Engineer: The target is a CopY family transcriptional regulator from unclassified Theionarchaea, possibly just one domain: MFQWHKFSPDEKGIKKILGPLESAIMQIMWEEEISSARDVYEIMRKKDKDTRRSTISIMMNRLCDRGLLDRRSEKGKGGDRYVYTVRIAKEEFSQAVVSKVMRGLLETFQDATLQYVRNHLSEKL

The starting antibody Fv, numbered sequentially along each chain, is: VH: QVQLVQSGAEVKKPGSSVKVSCKASGGYFHVSSISWVRQAPGQGLEWMGGILILDDITNYAQKFQGRVTITADESTSTAYMELSSLRSEDTAVYYCARGRGSDNWTLLLVWGKGTTVTVSS VL: QSVLTQPPSVSAAPGQKVTISCSGSSSNIGSNSVSWYQQLPGTAPKLLIYDNKYRPSGIPDRFSGSKSGTSATLGITGLQTGDEADYYCGTADDSDGITMVFGGGTKLTVL

The two are predicted to dock like this:
Amino acid sequence: MFQWHKFSPDEKGIKKILGPLESAIMQIMWEEEISSARDVYEIMRKKDKDTRRSTISIMMNRLCDRGLLDRRSEKGKGGDRYVYTVRIAKEEFSQAVVSKVMRGLLETFQDATLQYVRNHLSEKL
Amino acid sequence: QVQLVQSGAEVKKPGSSVKVSCKASGGYFHVSSISWVRQAPGQGLEWMGGILILDDITNYAQKFQGRVTITADESTSTAYMELSSLRSEDTAVYYCARGRGSDNWTLLLVWGKGTTVTVSS
Amino acid sequence: QSVLTQPPSVSAAPGQKVTISCSGSSSNIGSNSVSWYQQLPGTAPKLLIYDNKYRPSGIPDRFSGSKSGTSATLGITGLQTGDEADYYCGTADDSDGITMVFGGGTKLTVL
């Protein structure tokens, strides 16, 4: 289970849960599954020339601390480097967010939550 | 999710050349490596060479040096392998496979389905 | 002769365990991470193990890998008939520029 504490409903997509840079990194990592900070940096800088390598490394390590990525040392010719892998798949991330938000809504606003779901199920069918 | 789609089967005469394409979808082509691996009927896997796309650096197995050319086109996310001076021994299935551009040729993450090249008179 | 040496075949009954060895040298396995590939009949190879011992998503934990010195080992427990395939080890070789090398392959038969 990964750590998160804030839901920002007015943001787009997974930025509701993660900051803008964290969101961009996780979208890259869910596509790549295995990567390095160098490769993620090169992907990010193609869209934003102001991206810094050190910022990407710090944020990827923060995503590891939050339980979204795993990090491993790999010995190479130029010394040690980190390899990052996805710990929580995109589908698992979605399910975990829905579960936590819905649990909170049902605990606090059960009748309103159930009524909202009942009223909107027919629109999705 | 990364997928690799290869060009169709080829039948070639000895002495001619073949060029096989490998189009990537998903993922981030410009930071990838693309390797070419062949497999003759009933035989094992044989690495021919590969390209580090970001750096535009190619490495070739010594056996194929001088006959193989590997290139990539970032605008179409497509890699190519051209093998010249074909012989009957070049009859094989040719795979492209994607690795990480930051790695040393240790790992092929995703494989194409292969392109059969038959060299016969 | 392939640069990395594997036994040509191994066999065992369903539910049993096998190991497949891969022997190299200091210029390849001794210096580089090992990967393993499964090739089912009539299909392309598929990554099974990377960086000596890790499984990509979708590979069951009955597949394991290890490396010691210039040798690597693939372990398969709880054998199923669907595991009948050719298995290849692969790694980089640094001896004449950096290239990739494979073992000769091991045919697994599940009796």
């Amino acid at each position: 289970m990964f750590q998160w504490h804030k839901f920002s409903p007015d943001e787009k997509g997974i930025k509701k849960i993660l900051g803008p840079l964290e969101s961009a990194i996780m979208q890259i990592m869910w596509e790549e599954e295995i990567s390095s900070a160098r490769d993620v940096y090169e992907i990010m800088r193609k869209k934003d020339k102001d991206t810094r390598r050190s910022t990407i490394s710090i944020m990827m390590n923060r995503l590891c601390d939050r339980g979204l990525l795993d990090r491993r040392s790999e010995k190479g010719k130029g010394g040690d480097r980190y390899v990052y892998t996805v710990r929580i798949a995109k589908e698992e991330f979605s399910q975990a967010v829905v579960s936590k938000v819905m649990r909170g809504l049902l605990e606090t606003f059960q009748d309103a939550t159930l009524q909202y779901v009942r009223n909107h199920l027919s629109e999705k069918l | 999710q990364v997928q690799l789609v290869q060009s169709g089967a080829e039948v070639k005469k000895p002495g001619s050349s073949v060029k096989v394409s490998c189009k990537a979808s998903g993922g981030y082509f410009h930071v990838s490596s693309i390797s070419w691996v062949r497999q003759a009927p009933g035989q094992g896997l044989e690495w021919m060479g590969g390209i580090l796309i970001l750096d535009d650096i190619t490495n070739y197995a010594q056996k194929f040096q001088g006959r193989v050319t590997i290139t990539a086109d970032e605008s179409t996310s497509t890699a190519y392998m051209e093998l010249s001076s074909l012989r009957s021994e070049d009859t094989a299935v040719y795979y492209c496979a994607r690795g990480r551009g930051s790695d040393n040729w240790t790992l092929l993450l995703v494989w194409g389905k292969g392109t059969t090249v038959t060299v016969s008179s | 002769q392939s640069v990395l040496t594997q036994p040509p075949s191994v066999s065992a009954a369903p539910g049993q365990k096998v190991t497949i060895s891969c022997s190299g040298s200091s210029s390849n396995i001794g210096s580089n991470s090992v990967s393993w590939y499964q090739q089912l009949p009539g299909t392309a190879p598929k990554l099974l193990i990377y960086d000596n011992k890790y499984r990509p998503s979708g590979i069951p934990d009955r597949f394991s890998g290890s490396k010691s010195g210039t040798s690597a080992t693939l372990g398969i427990t709880g054998l199923q008939t669907g595991d009948e395939a050719d298995y290849y080890c692969g790694t980089a070789d640094d001896s004449d520029g950096i290239t990739m090398v494979f073992g000769g392959g091991t045919k697994l038969t599940v009796l």

Analyst: All structures and binding effects here are inferred by computation, not measured.

Engineer: What do heavy-chain R100F and light-chain D94W do? R100 rests on target I34, near the like-charged R81, and D94 forms a salt bridge with target K77.

Analyst: Predicted binding is essentially unchanged, so the starting design remains the reference. F100 covers target I34, S35, R81 and V83, while W94 lies against K77. Extra packing may offset the lost salt bridge.

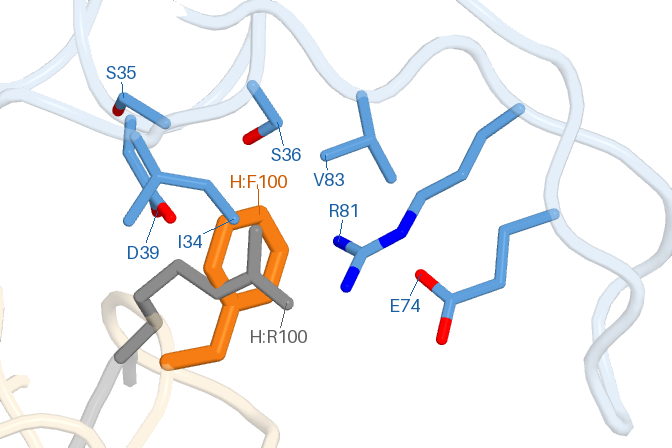
Heavy-chain R100F near target I34, R81 and V83, with the old side chain gray, the new one orange and target residues blue. Throughout, dashed lines are the polar contacts of just the one model drawn; some don't hold up in repeat predictions, and the text doesn't count them.

Engineer: How about heavy-chain Y28K and G101N with light-chain S33G? Y28 nestles among target I28, E31, E32 and I43. G101 and S33 graze target D39 and E74, respectively.

Analyst: That is a large predicted loss, with no reliable bound structure. Removing the well-packed ring is a plausible cause, though the swaps cannot be separated.

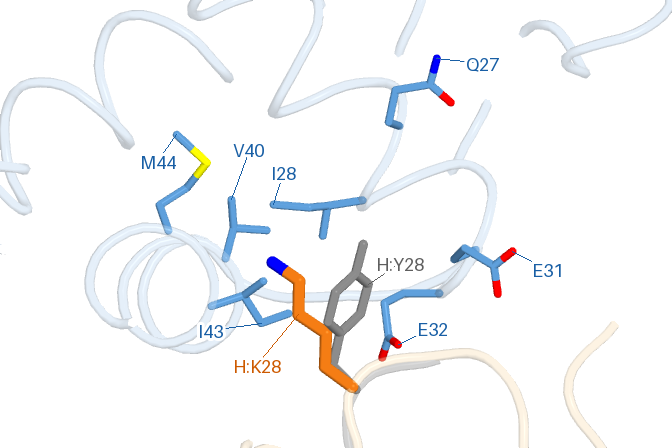
Heavy-chain Y28K, overlaid on the reference pose, near target I28, E32 and I43.

Engineer: And heavy-chain G27Y, Y28I and G101E? Beside Y28, the G27 backbone hydrogen-bonds to target E31.

Analyst: The calculation strongly disfavors this mutant and finds no dependable pose. Isoleucine may not substitute for a flat ring, and E101 would bring negative charge near target D39.

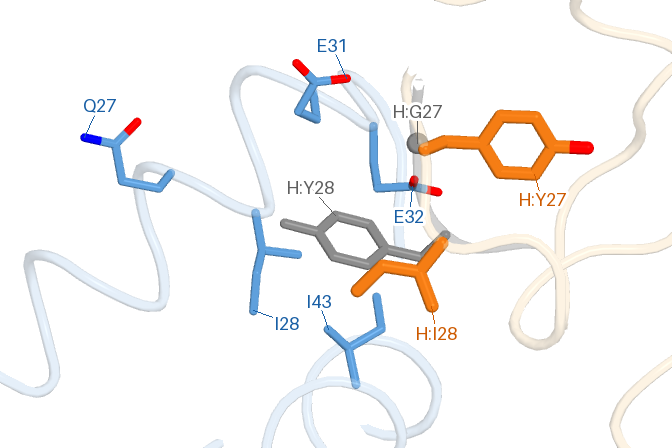
Heavy-chain G27Y and Y28I, overlaid on the reference pose, near target E31, E32 and I43.

Engineer: What if heavy-chain Y28Q accompanies R100T, changing the residues on target I43 and I34?

Analyst: It is predicted to bind much worse, and its placement is uncertain. Since position 100 accepted phenylalanine earlier, I suspect Y28Q more, although threonine could also be too small.

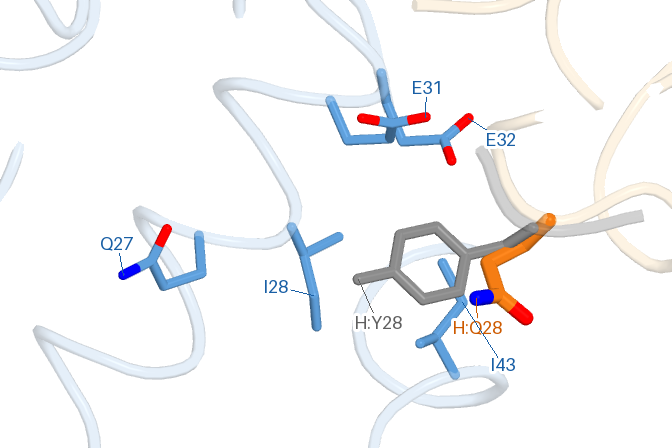
Heavy-chain Y28Q near target I28, E32 and I43.

Engineer: Next are heavy-chain L54P and R100E with light-chain Y54T and I98Q. In order, the old residues touch target E42, I34, R72 and, faintly, K77.

Analyst: The modelled interaction gets far weaker, leaving no trustworthy pose. Several packing residues change together and proline may distort CDR-H2, so the cause stays open.

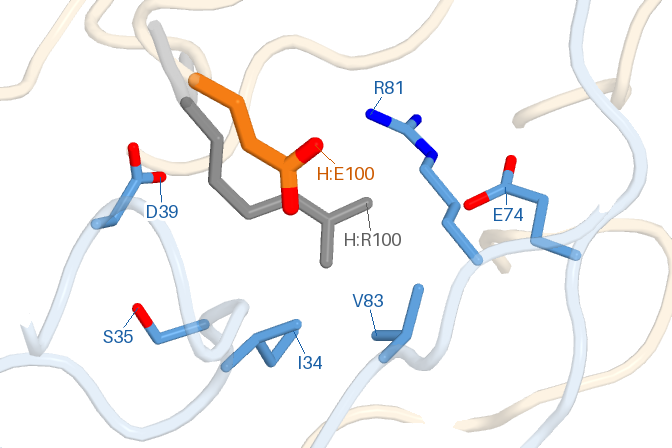
Heavy-chain R100E, overlaid on the reference pose, near target I34, E74 and R81.

Engineer: What about heavy-chain S33V and S102R with light-chain P56R? Only S102 has a steady contact, a hydrogen bond to target D39.

Analyst: Predicted binding is improved, and this becomes the reference. R56 forms a salt bridge with target E33, R102 lies along target R38 despite their like charges, and V33 makes no lasting contact. Heavy-chain E74 also pairs with target K46, and heavy-chain R100 with the target's own E74. These added charge pairs may explain the gain.

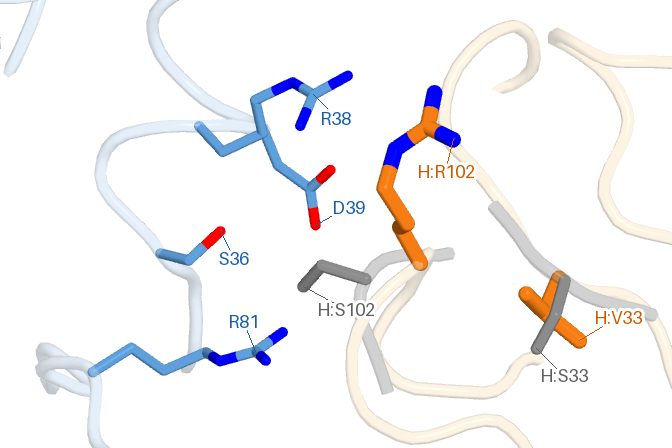
Heavy-chain S102R and S33V, with target R38, D39 and R81.

Engineer: On that background, how do heavy-chain Y28V, H30G and D55K fare? Y28 holds its usual site, H30 leans on target I43 and K46, and D55 now has no steady partner.

Analyst: This mutant is predicted to bind worse. V28 keeps only target I43, G30 just brushes K46, and K55 finds no partner. Valine probably cannot span the surface that tyrosine covers.

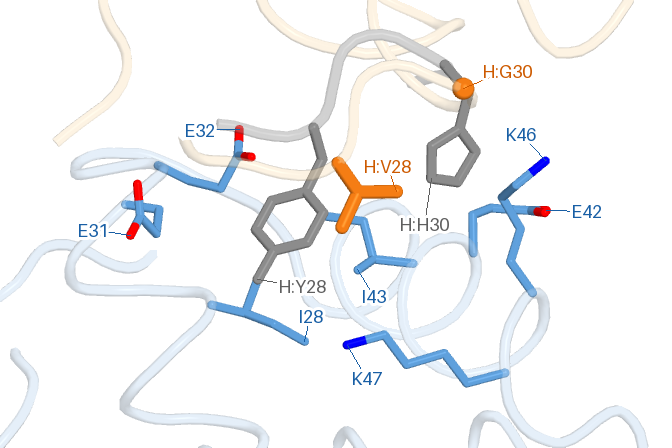
Heavy-chain Y28V and H30G near target I28, I43 and K46.

Engineer: And heavy-chain Y28K with R98G? Both old residues contact target E32, R98 through a salt bridge.

Analyst: Predicted binding is sharply reduced, with no convincing pose. Stripping two partners from target E32 is a likely reason, and lysine's positive charge does not appear to compensate.

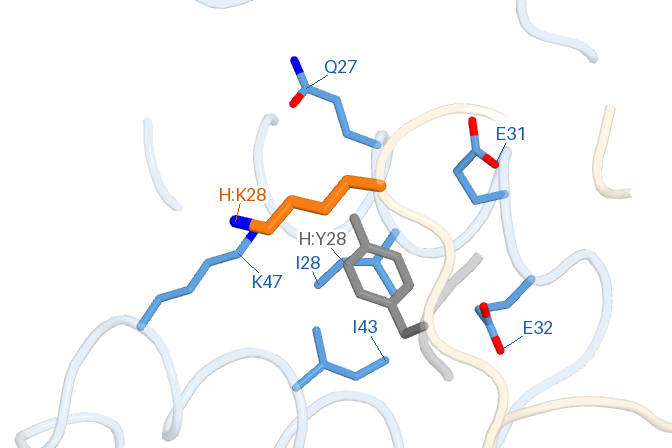
Heavy-chain Y28K, overlaid on the reference pose, near target E31, E32 and I43.

Engineer: Consider heavy-chain I53T and D55K with light-chain S33Y and Y50W. Only Y50 has steady contacts, resting on target I34 and hydrogen-bonding to R72.

Analyst: The calculation favors this mutant, making it the reference. W50 spreads across target I34, R72, V83 and T85. Y33 lies on target E74 and hydrogen-bonds to the K75 backbone. T53 and K55 make no steady contact, though heavy-chain D103 gains a salt bridge with target R38. The larger rings likely help by covering more of the target's strands.

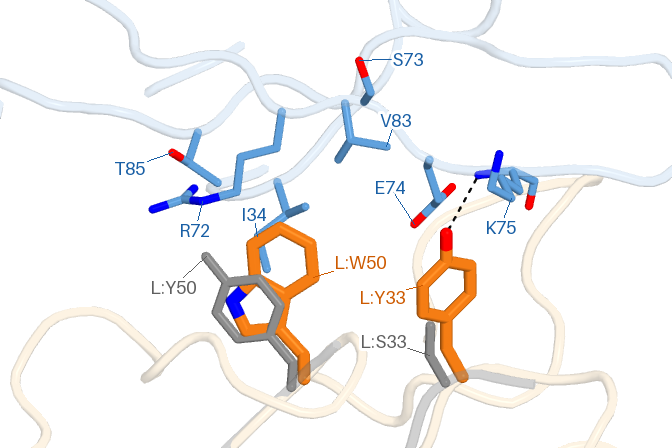
Light-chain Y50W and S33Y near target I34, R72, E74, K75 and V83.

Engineer: What happens with heavy-chain R98N and L109N plus light-chain D51L? R98 pairs with target E32, L109 touches E33, and D51 sits against the like-charged E74.

Analyst: A large predicted loss follows, without a credible pose. Any relief of repulsion at target E74 seems outweighed, perhaps because the asparagines replace neither the salt bridge nor the leucine's packing.

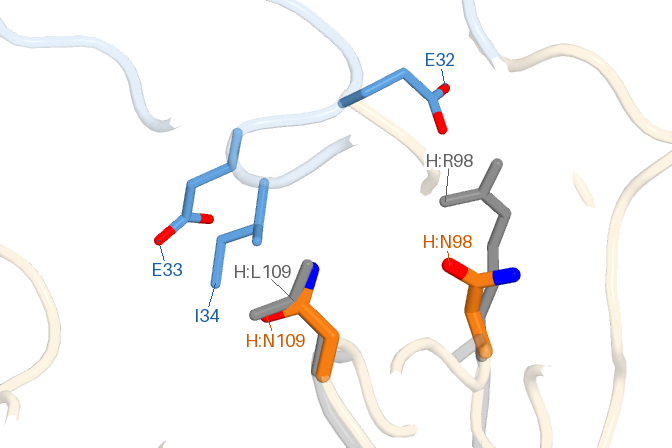
Heavy-chain R98N and L109N, overlaid on the reference pose, near target E32, E33 and I34.

Engineer: Then heavy-chain L54R and R100N with light-chain S31Q and W50Q? L54 touches target E42 and S31 skims K77, while R100 and W50 share target I34 and V83.

Analyst: The modelled interaction gets much weaker, and no pose is reliable. Smaller polar residues at 100 and 50 probably leave that hydrophobic patch poorly covered, though the other swaps may contribute.

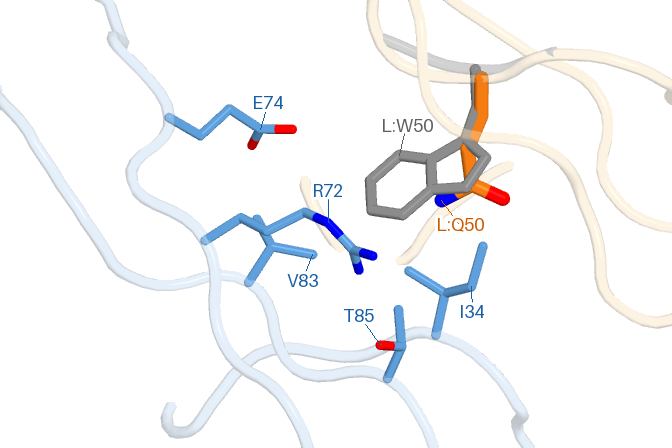
Light-chain W50Q, overlaid on the reference pose, near target I34, R72 and V83.

Engineer: How about heavy-chain H30G and L52Q? H30 contacts target I43 and K46, and L52 has no steady partner.

Analyst: This is a predicted gain, and it becomes the reference. G30 scarcely reaches target K46 and Q52 makes no lasting contact, but heavy-chain V31 now meets K46 and the R102 backbone hydrogen-bonds to target D39. The loops may settle differently, though the contacts offer no clear explanation. With H30G and D55K now both in favored mutants, Y28V looks the likeliest cause of their earlier shared loss.

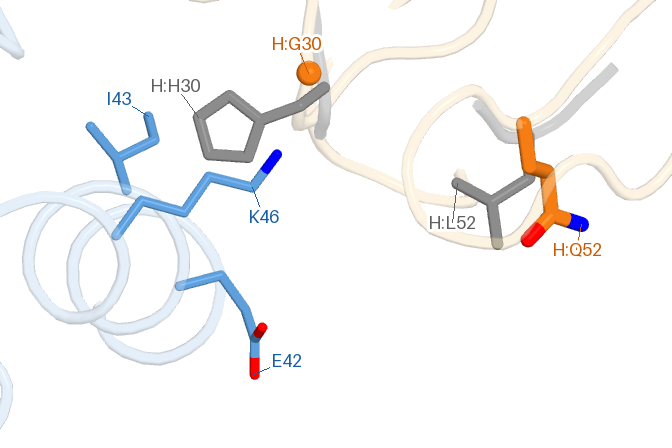
Heavy-chain H30G and L52Q, with target E42, I43 and K46.

Engineer: What of heavy-chain G27K and G101A with light-chain S57D? G27 has its backbone bond to target E31, while G101 and S57 graze D39 and E33.

Analyst: Predicted binding is greatly reduced. K27 keeps that bond, A101 packs against target D39, and D57 has no steady contact. However, heavy-chain Y28 loses its packing and backbone bond with target E32, and heavy-chain Q1 loses its backbone bond to E31. A side chain at 27 may shift the loop.

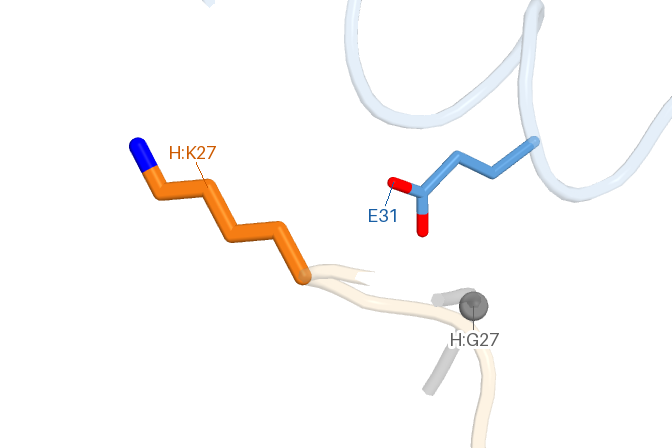
Heavy-chain G27K beside target E31, with the old binder overlaid on the new pose.

Engineer: And heavy-chain Y28N and G101S with light-chain W50L and R56Y? Y28 and W50 each touch several target residues, G101 skims target D39, and R56 pairs with E33.

Analyst: It is strongly disfavored by the calculation, with no dependable placement. Losing two broad rings and a salt bridge together probably removes too much support.

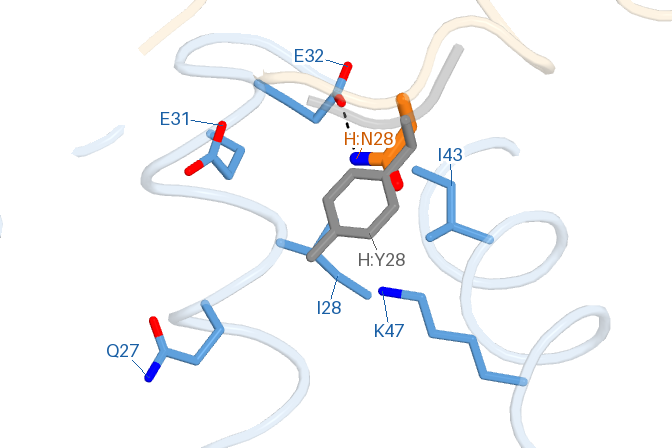
Heavy-chain Y28N near target I28, E32 and I43.

Engineer: What about heavy-chain G27A with light-chain Y54D? G27 bonds to target E31, and Y54 lies on target R72.

Analyst: It is predicted to bind far worse. D54 gains a salt bridge with target R72, but A27 only brushes E31. As in the G27K mutant, the backbone bonds from heavy-chain Q1 to target E31 and from Y28 to E32 disappear. That recurrence suggests even a methyl group disturbs this loop, though losing the Y54 ring may also matter.

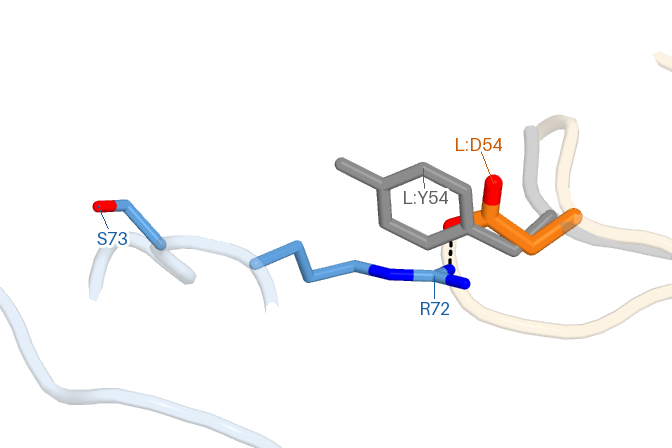
Light-chain Y54D near target R72 and S73.

Engineer: And heavy-chain R100G with light-chain Y33F? R100 covers target I34 and V83 and pairs with E74, while Y33 touches E74 and bonds to the K75 backbone.

Analyst: The modelled interaction gets weaker. G100 only grazes target I34, S35 and D39. F33 packs against target E74, K75, G76 and R81 but lacks the hydrogen bond. The extra packing apparently cannot repay that bond and the arginine's contacts.

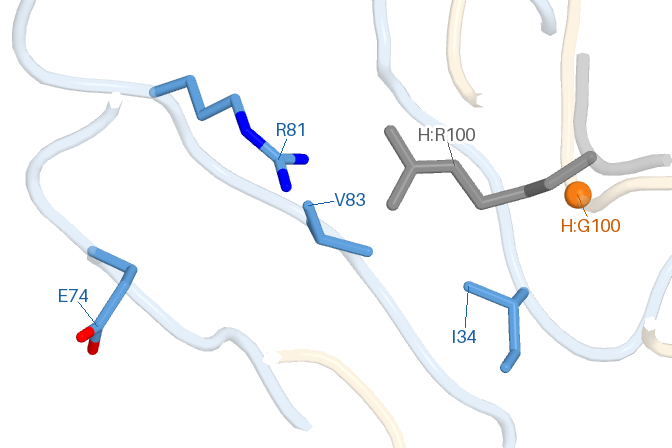
Heavy-chain R100G near target I34, E74, R81 and V83.

Engineer: Which design comes out best overall?

Analyst: The reference established by H30G and L52Q, which has a confidently modelled interface and is predicted to bind far better than the start. It carries heavy-chain H30G, S33V, L52Q, I53T, D55K and S102R, plus light-chain S33Y, Y50W and P56R: VH: QVQLVQSGAEVKKPGSSVKVSCKASGGYFGVSVISWVRQAPGQGLEWMGGIQTLKDITNYAQKFQGRVTITADESTSTAYMELSSLRSEDTAVYYCARGRGRDNWTLLLVWGKGTTVTVSS VL: QSVLTQPPSVSAAPGQKVTISCSGSSSNIGSNYVSWYQQLPGTAPKLLIWDNKYRRSGIPDRFSGSKSGTSATLGITGLQTGDEADYYCGTADDSDGITMVFGGGTKLTVL

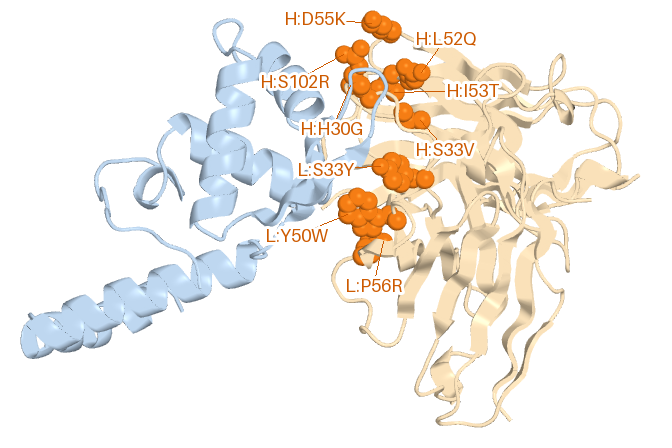
The final complex, target pale blue and binder pale orange, with side chains that differ from the start as orange spheres.

Engineer: So what does this target want from a binder?

Analyst: The predictions favor heavy-chain tyrosine at 28 against target I28, E31, E32 and I43, with glycine at 27 preserving the nearby backbone bonds. Target I34 and V83 suit bulky cover from light-chain W50 and heavy-chain R100, and light-chain Y33 adds a ring and a hydrogen bond at target E74 and K75.

Charges complete the favored interface: heavy-chain R98 with target E32, R100 with E74, R102 with E42 and D103 with R38, plus light-chain R56 with target E33.

The predictions argue against replacing heavy-chain G27, Y28 or R98, or shrinking heavy-chain R100 or light-chain W50. Every swap comes in combination, so these individual preferences remain inferences.